# Side-chain swaps in a nanobody against gamma-glutamylcyclotransferase

The target is gamma-glutamylcyclotransferase from Hyphomicrobiales.

Target sequence: MLYFAYGSNMDPVQMRQRCPDSTVLSAAVLKGHVLCFPRLSDARQCGVASYEQHPAYDLWGVVYRLSLNDFVRLDAHEGYHAGRRADLNAYNRITITVQIDNTPTGAETYLANRQHRLHLPSTAYLKHLCDGARYHGLPAAYQSMLTSLPCSDRV

Starting nanobody, numbered sequentially along the chain: QVQLVESGGGLVQAGGSLRLSCAASGFLSDGYAFAWFRRAPGKEREFVAAIAGIGHLTFYTDSVKGRFTISRDHAKNTVSLQMNSLRPEDTAVYYCATNHVGDKKVYWGQGTRVTVSA

Folding the sequences together gives this model.
């Protein structure tokens, strides 16, 4: 099964710990979407990544191949429970279509259950995205955009 | 050292517009992001809008989307917040802030007051 990571799971150190059976398939892009931070993580004490539709932007990330056991572990980390009401989950797992070298590819991803206020990511959280983007060779302009994102370690 | 100075606050009637400015003095690379926060009387400071240091990516809290526009003038080293269709609920002290993922410091302005009358 394929999984599209656009947040902290792009960091290979974190992803190896969460999903030991995972392998990298490719960098990929979700067209017409933009990164946002619509949810506070109590564990991280900062805004955490999701996305929304926006025709002027593209969302870059990494497609992994996961085992069934990896998805069980990842669902737990993302606060997703199949069969529970969507508004009770922290993230909801959904199927999307991403582009790998302009080839449409189906993958699972996690979309945050949006809160009323937008929260800035911490420097530590954003570092996961920056390190993952560099490791996986996401476009240079996208890497530069990530390092320039607003962050707050004391808000 | 970096200092941020906000300006453009004032009294305006509901439905009106204001443009806030944040001028940065001192050296900041283009990689620094800028954000606007606000604190209404008796409430905690809340995020309003932000702009990435590189590119044009902007972020808005839901209550201001479609009404507020953040922009950056690299030549003047300023960040602006165009506030349209103002509501009494937008009454607050507005603060400019800047930071970078590679820097532990957060730089804050002293704030500019916006009052929206009915």
């Amino acid at each position: 099964m394929l999984y599209f990571a656009y947040g902290s799971n792009m960091d290979p150190v974190q992803m190896r710990q969460r999903c030991p059976d995972s392998t990298v398939l490719s960098a990929a892009v979700l067209k017409g979407h933009v990164l946002c931070f619509p949810r506070l993580s109590d564990a991280r004490q900062c805004g955490v990544a999701s996305y929304e539709q926006h025709p002027a932007y593209d969302l870059w990330g990494v497609v992994y191949r996961l085992s069934l056991n990896d998805f069980v572990r990842l669902d737990a980390h993302e606060g997703y429970h199949a069969g529970r009401r969507a508004d009770l989950n922290a993230y909801n797992r959904i199927t999307i279509t991403v582009q790998i070298d302009n080839t449409p590819t189906g993958a699972e991803t996690y979309l945050a259950n949006r809160q009323h206020r937008l929260h800035l990511p911490s420097t530590a959280y954003l570092k996961h995205l920056c390190d993952g983007a560099r490791y996986h060779g996401l476009p240079a302009a996208y890497q530069s955009m990530l390092t320039s994102l607003p962050c707050s370690d004391r808000v | 050292q970096v200092q941020l100075v906000e300006s453009g606050g004032g009294l305006v009637q509901a439905g009106g517009s204001l443009r806030l400015s944040c001028a940065a003095s001192g050296f900041l690379s283009d990689g620094y992001a800028f954000a606007w926060f606000r604190r209404a009387p008796g409430k905690e400071r809340e995020f309003v809008a932000a702009i990435a240091g590189i590119g044009h990516l902007t972020f808005y809290t839901d209550s201001v989307k479609g009404r507020f526009t953040i922009s950056r003038d690299h030549a003047k080293n300023t960040v602006s917040l165009q506030m349209n269709s103002l509501r009494p609920e937008d009454t607050a002290v507005y603060y400019c802030a800047t930071n970078h993922v590679g820097d532990k410091k957060v730089y804050w302005g002293q704030g500019t007051r916006v009052t929206v009358s009915a």

Every structure and binding effect described here is computed, and none is measured.

## A52T

With A52T in place, the binder is predicted to bind far worse than the starting design, our first template. Binder A52, in CDR2, rests against target L149, while the threonine candidate has no reliable modelled placement. A branched side chain may need more room than this spot offers, so alanine stays.

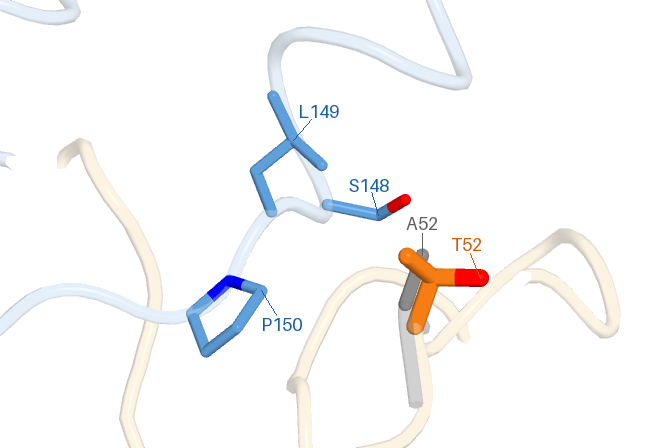
A52T beside target S148, L149 and P150, with the old side chain gray, the new one orange and target residues blue. Only one of the repeated predictions is pictured each time, with dashes for its possible hydrogen bonds; the text follows the consensus of the predictions, so the two can differ.

## G31T/N99I

G31T/N99I is expected to make a looser binder than the template. Binder G31, in CDR1, only grazes target T147 and S148, while N99, in CDR3, lies against target C151 and hydrogen-bonds to its backbone. Isoleucine's side chain cannot make that bond, but the candidate's placement is uncertain and neither swap can be blamed alone.

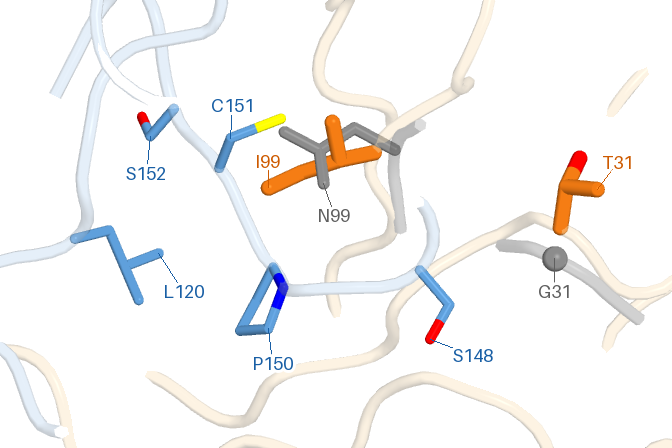
G31T/N99I laid onto the template's pose, near target S148, P150 and C151.

## A52R/I54L

The prediction is that A52R/I54L greatly weakens binding. In the template's CDR2, A52 meets target L149, and I54 touches target S144 and S148. No dependable complex emerges for the candidate. Crowding at position 52 would fit the threonine result too, although I54L may contribute.

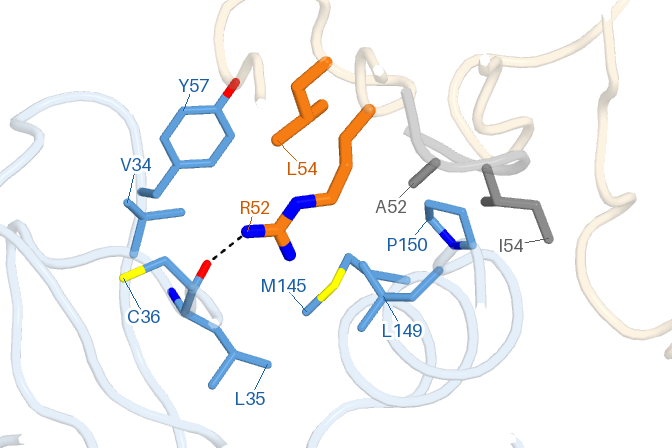
A52R/I54L with target V34, Y57, M145 and L149.

## H56L/G102L

With H56L/G102L, modelled binding is far better, and this candidate becomes the template. Binder G102, in CDR3, has no steady partner, whereas leucine reaches target C130 and T147, both in helices. In CDR2, H56 only brushes target Y57, while L56 makes a backbone hydrogen bond to it.

The interface also shifts: binder G31 gains backbone hydrogen bonds to target T147 and S148, while binder G53 loses its bond to the S148 backbone. Covering helical surface with a nonpolar side chain plausibly helps, but the swaps share the credit.

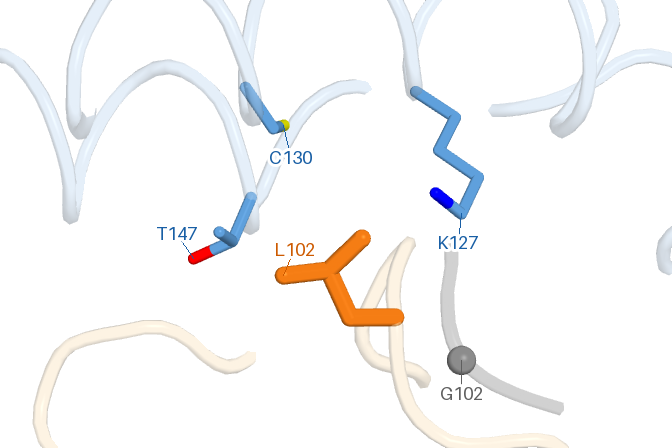
G102L beside target K127, C130 and T147.

## G53L/L102D

Relative to the new template, G53L/L102D gives a much looser predicted binder, with no trustworthy placement. Binder G53, in CDR2, still has a backbone hydrogen bond to target S148, and leucine may obstruct that close approach. Aspartate would put a charge where binder L102 covers target C130 and T147. Either could explain the loss.

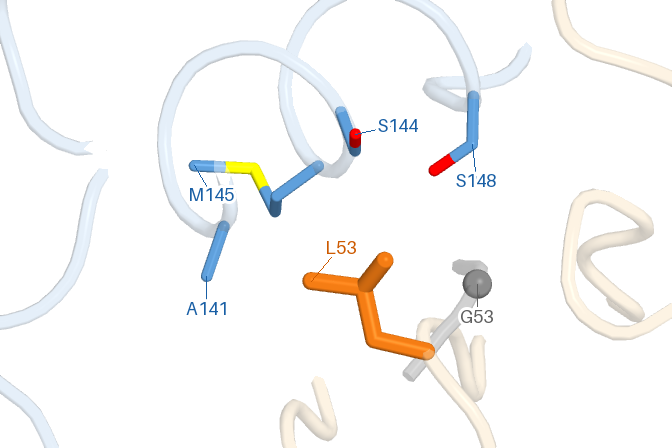
G53L near target S144, M145 and S148.

## L56I/N99S

L56I/N99S leaves computed binding about the same, so the template stays. Binder I56 leans on target Y57 in place of the backbone hydrogen bond. Binder N99 touches the target only lightly in this template, and S99 likewise just skims target T147 and R154. Both positions seem to tolerate these modest changes.

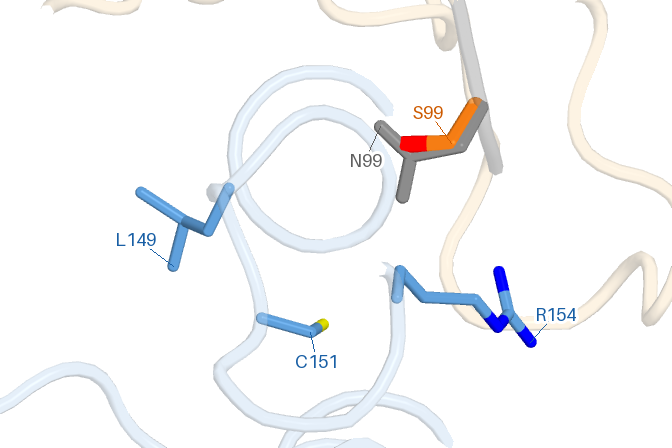
N99S near target L149, C151 and R154.

## N99L/V101T

Carrying N99L/V101T, the binder is expected to bind far worse. Binder V101, in CDR3, nestles among target L126, C130 and T147, with backbone hydrogen bonds to target T147 and R154. Threonine has a similar shape but brings a hydroxyl into that largely nonpolar site, while N99L removes a polar group. Without a settled complex, both explanations remain inferences.

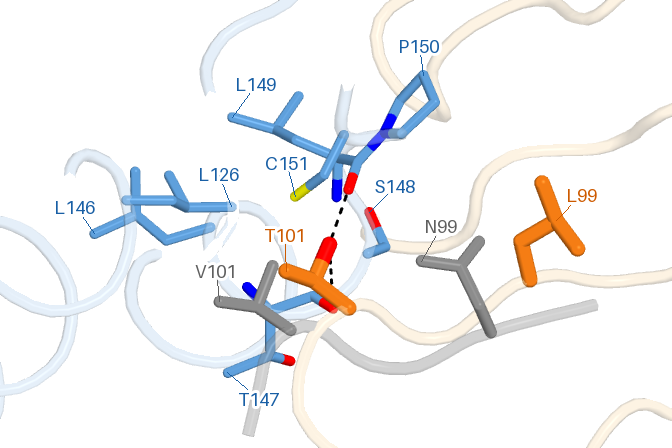
N99L/V101T with target L126, T147, L149 and C151.

## V101L

V101L makes the modelled binder much looser than the template, and its position on the target is unresolved. Leucine is nonpolar like valine, so the site formed by target L126, C130 and T147 appears to select for size and shape as well.

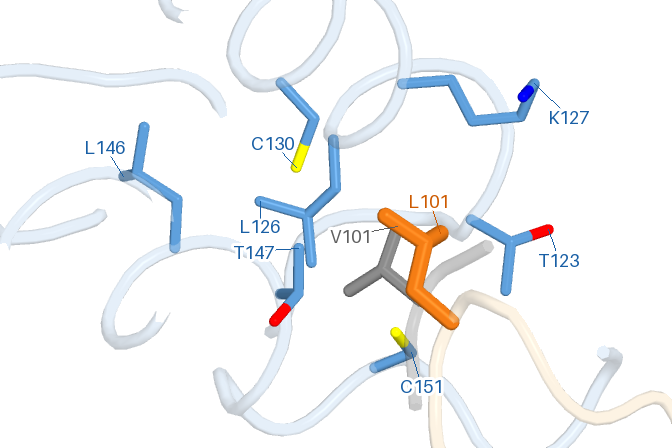
V101L among target T123, L126, C130 and T147.

## G31R

G31R is predicted to weaken binding sharply. Binder R31 hydrogen-bonds to target S144, but glycine's backbone bonds to target T147 and S148 disappear. Binder F37, in the framework, also loses touch with target V155. The long side chain probably keeps CDR1 from lying close against the target helix.

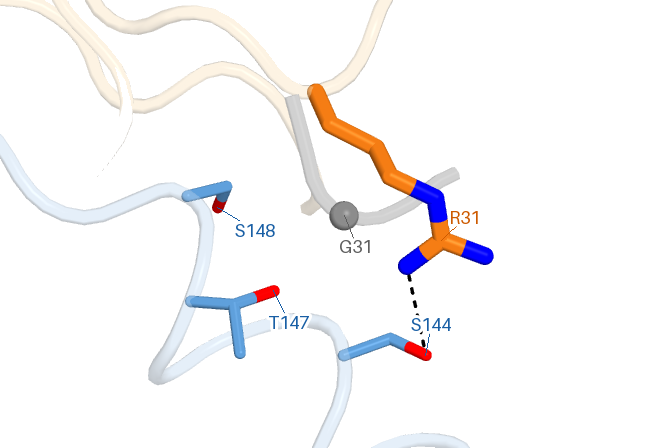
G31R beside target S144, T147 and S148.

## A33N

With A33N, computed binding is far worse. Binder A33, in CDR1, sits against target S148, and the asparagine candidate finds no convincing bound arrangement. A space that suits a methyl group may be too tight for a larger, polar amide.

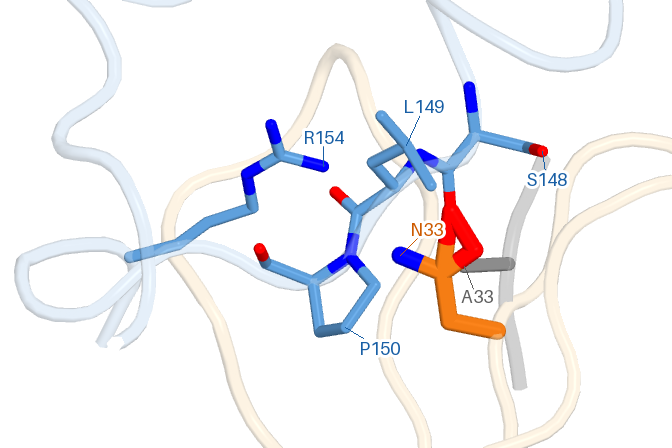
A33N near target S148, L149, P150 and R154.

## V106Q

V106Q yields a tighter predicted binder and joins H56L/G102L in the template. Both valine and glutamine at this CDR3 position lie against target R154, in the C-terminal tail, and binder F37 now contacts that arginine too. A longer polar side chain may be a better neighbour for the charged residue, though no new hydrogen bond appears.

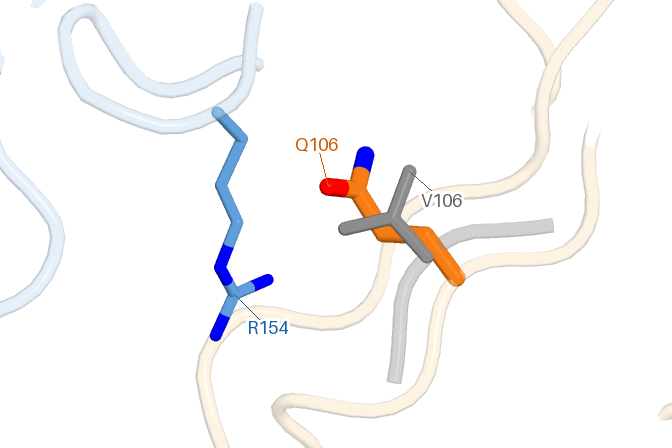
V106Q beside target R154.

## G31D

The expectation is that G31D weakens binding. Binder D31 touches target S144 and keeps the backbone hydrogen bond to target T147, but loses the one to S148. Since side chains of either charge disrupt this bonding, glycine's small size or flexibility is probably what matters.

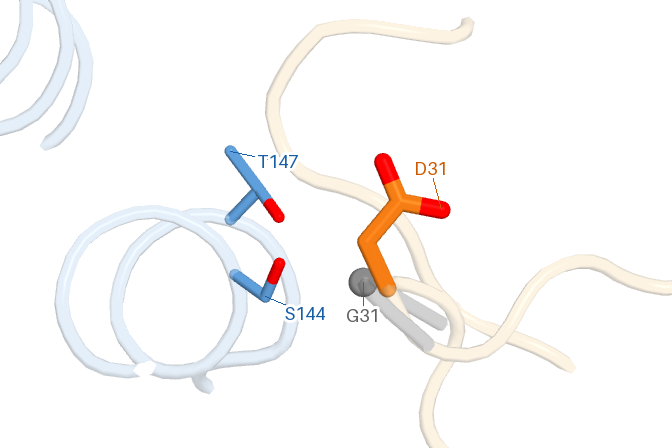
G31D beside target S144 and T147.

## H100S/Q106G

With H100S/Q106G in CDR3, the binder is modelled to bind far worse. Binder H100 rests on target T147 and makes a backbone hydrogen bond to target R154, which binder Q106 also contacts. The shorter replacements hardly reach these partners, and binder G31 loses its backbone bonds. Trimming both side chains seems to unsettle the interface beyond CDR3.

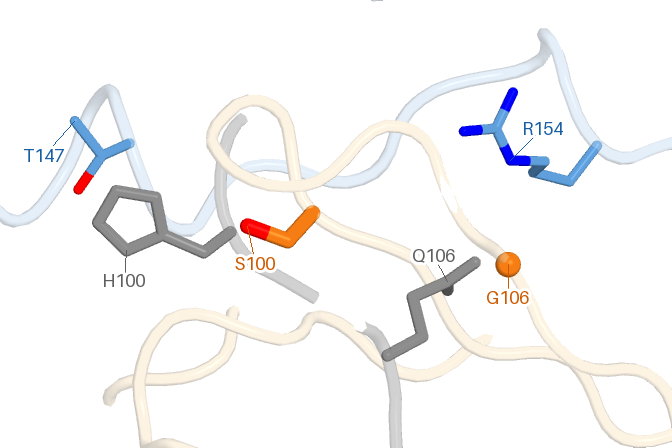
H100S/Q106G with target T147 and R154.

## L57D/H100Y

L57D/H100Y is computed to make a far looser binder than the template, with no clear placement. Binder L57, in CDR2, lies against target Y57 and M145, a hydrophobic patch that probably suits a carboxylate poorly. Tyrosine might also crowd the place where binder H100 meets target T147, and the two effects cannot be separated.

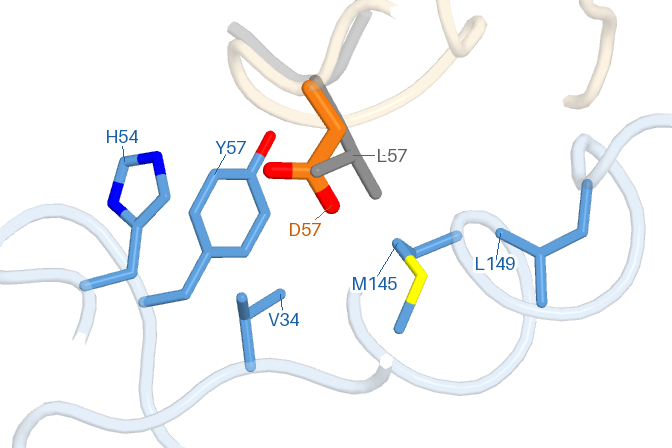
L57D laid onto the template's pose, near target V34, Y57 and M145.

## L57I

L57I leaves predicted binding essentially unchanged, and the template keeps leucine. Binder I57 preserves the contacts with target Y57 and M145, suggesting that this patch accepts either branching pattern in a nonpolar side chain of this size.

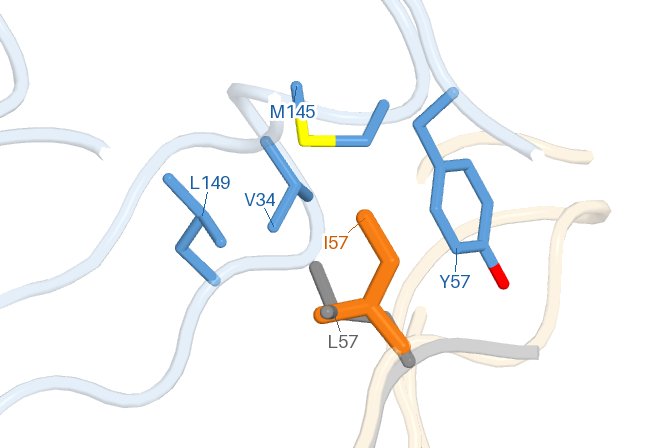
L57I among target V34, Y57, M145 and L149.

## N99H/V101L

With N99H/V101L, expected binding is far worse. In the current template, binder N99 hydrogen-bonds to target R154 and the backbone of target L149. Histidine keeps both bonds and adds contacts, while binder L101 keeps valine's partners and also reaches target T123.

Elsewhere, binder F37 loses target R154 and binder L102 loses target C130. The larger residues may gain their contacts by displacing their neighbours.

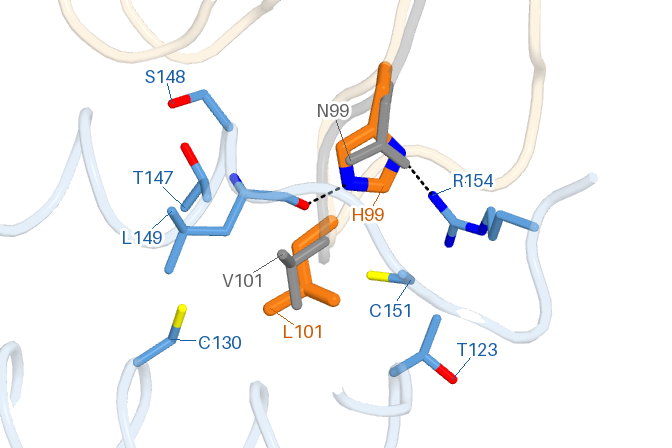
N99H/V101L with target T123, C130, L149 and R154.

## V101L alongside Q106

On the template that now carries Q106, V101L alone gives a much looser predicted binder. Leucine again reaches target T123, and binder R45 gains a hydrogen bond to the backbone of target V155. However, binder G31 loses its bond to target T147, binder H100 no longer rests on that threonine, and binder F37 parts from target R154. The extra bulk plausibly pries the surrounding interface open.

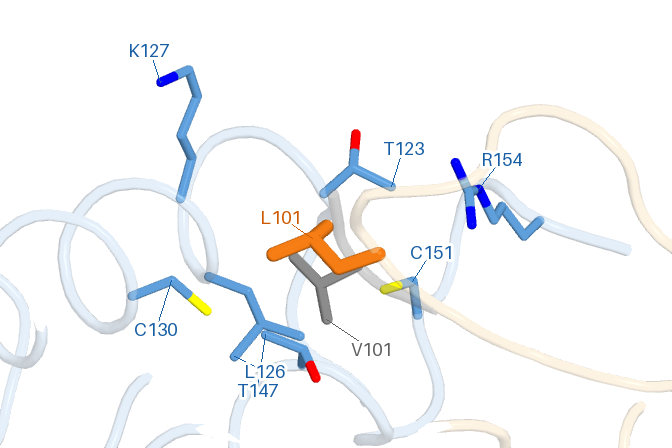
V101L among target T123, L126, C130, T147 and R154.

## H56L/G102L/V106Q and what the target wants

The best design overall carries H56L/G102L/V106Q and is predicted, in a confidently modelled complex, to bind far better than the start.

Final sequence: QVQLVESGGGLVQAGGSLRLSCAASGFLSDGYAFAWFRRAPGKEREFVAAIAGIGLLTFYTDSVKGRFTISRDHAKNTVSLQMNSLRPEDTAVYYCATNHVLDKKQYWGQGTRVTVSA

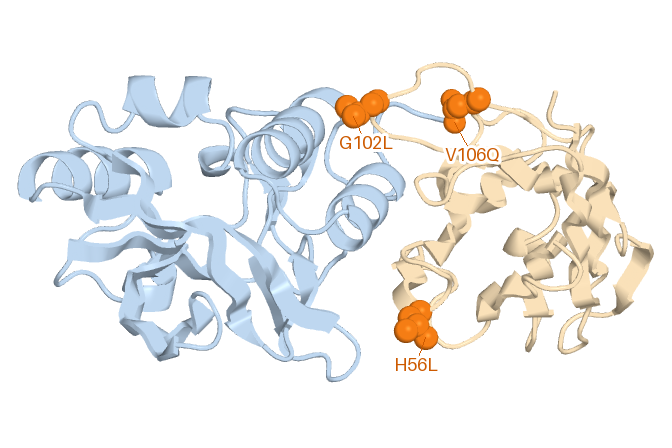
The whole final complex, with the target pale blue, the binder pale orange and the side chains changed by H56L/G102L/V106Q as orange spheres.

The predictions favor a binder whose backbone lies close to target T147 and S148, with small residues at binder G31, A33, A52 and probably G53. Against the target's helices they favor nonpolar side chains of the proper size: binder V101 at target L126, C130 and T147, and binder L102 beside it, whose gain comes together with L56. Target Y57 and M145 accept leucine or isoleucine at binder position 57.

Around target R154, the favored binder residues are polar: H100, Q106, and asparagine or perhaps serine at 99. Binder aromatics F37, F47, F59 and W108 cover nearby target loop residues, including P150 and V155, although no swap tests them.

The predictions argue against enlarging the small positions, lengthening binder V101 to leucine, or trimming positions 100 and 106 together. Paired swaps also cast doubt on aspartate at 57 or 102 and on aliphatic residues at 99. A side chain that gains contacts can still lower predicted binding when its neighbours lose theirs.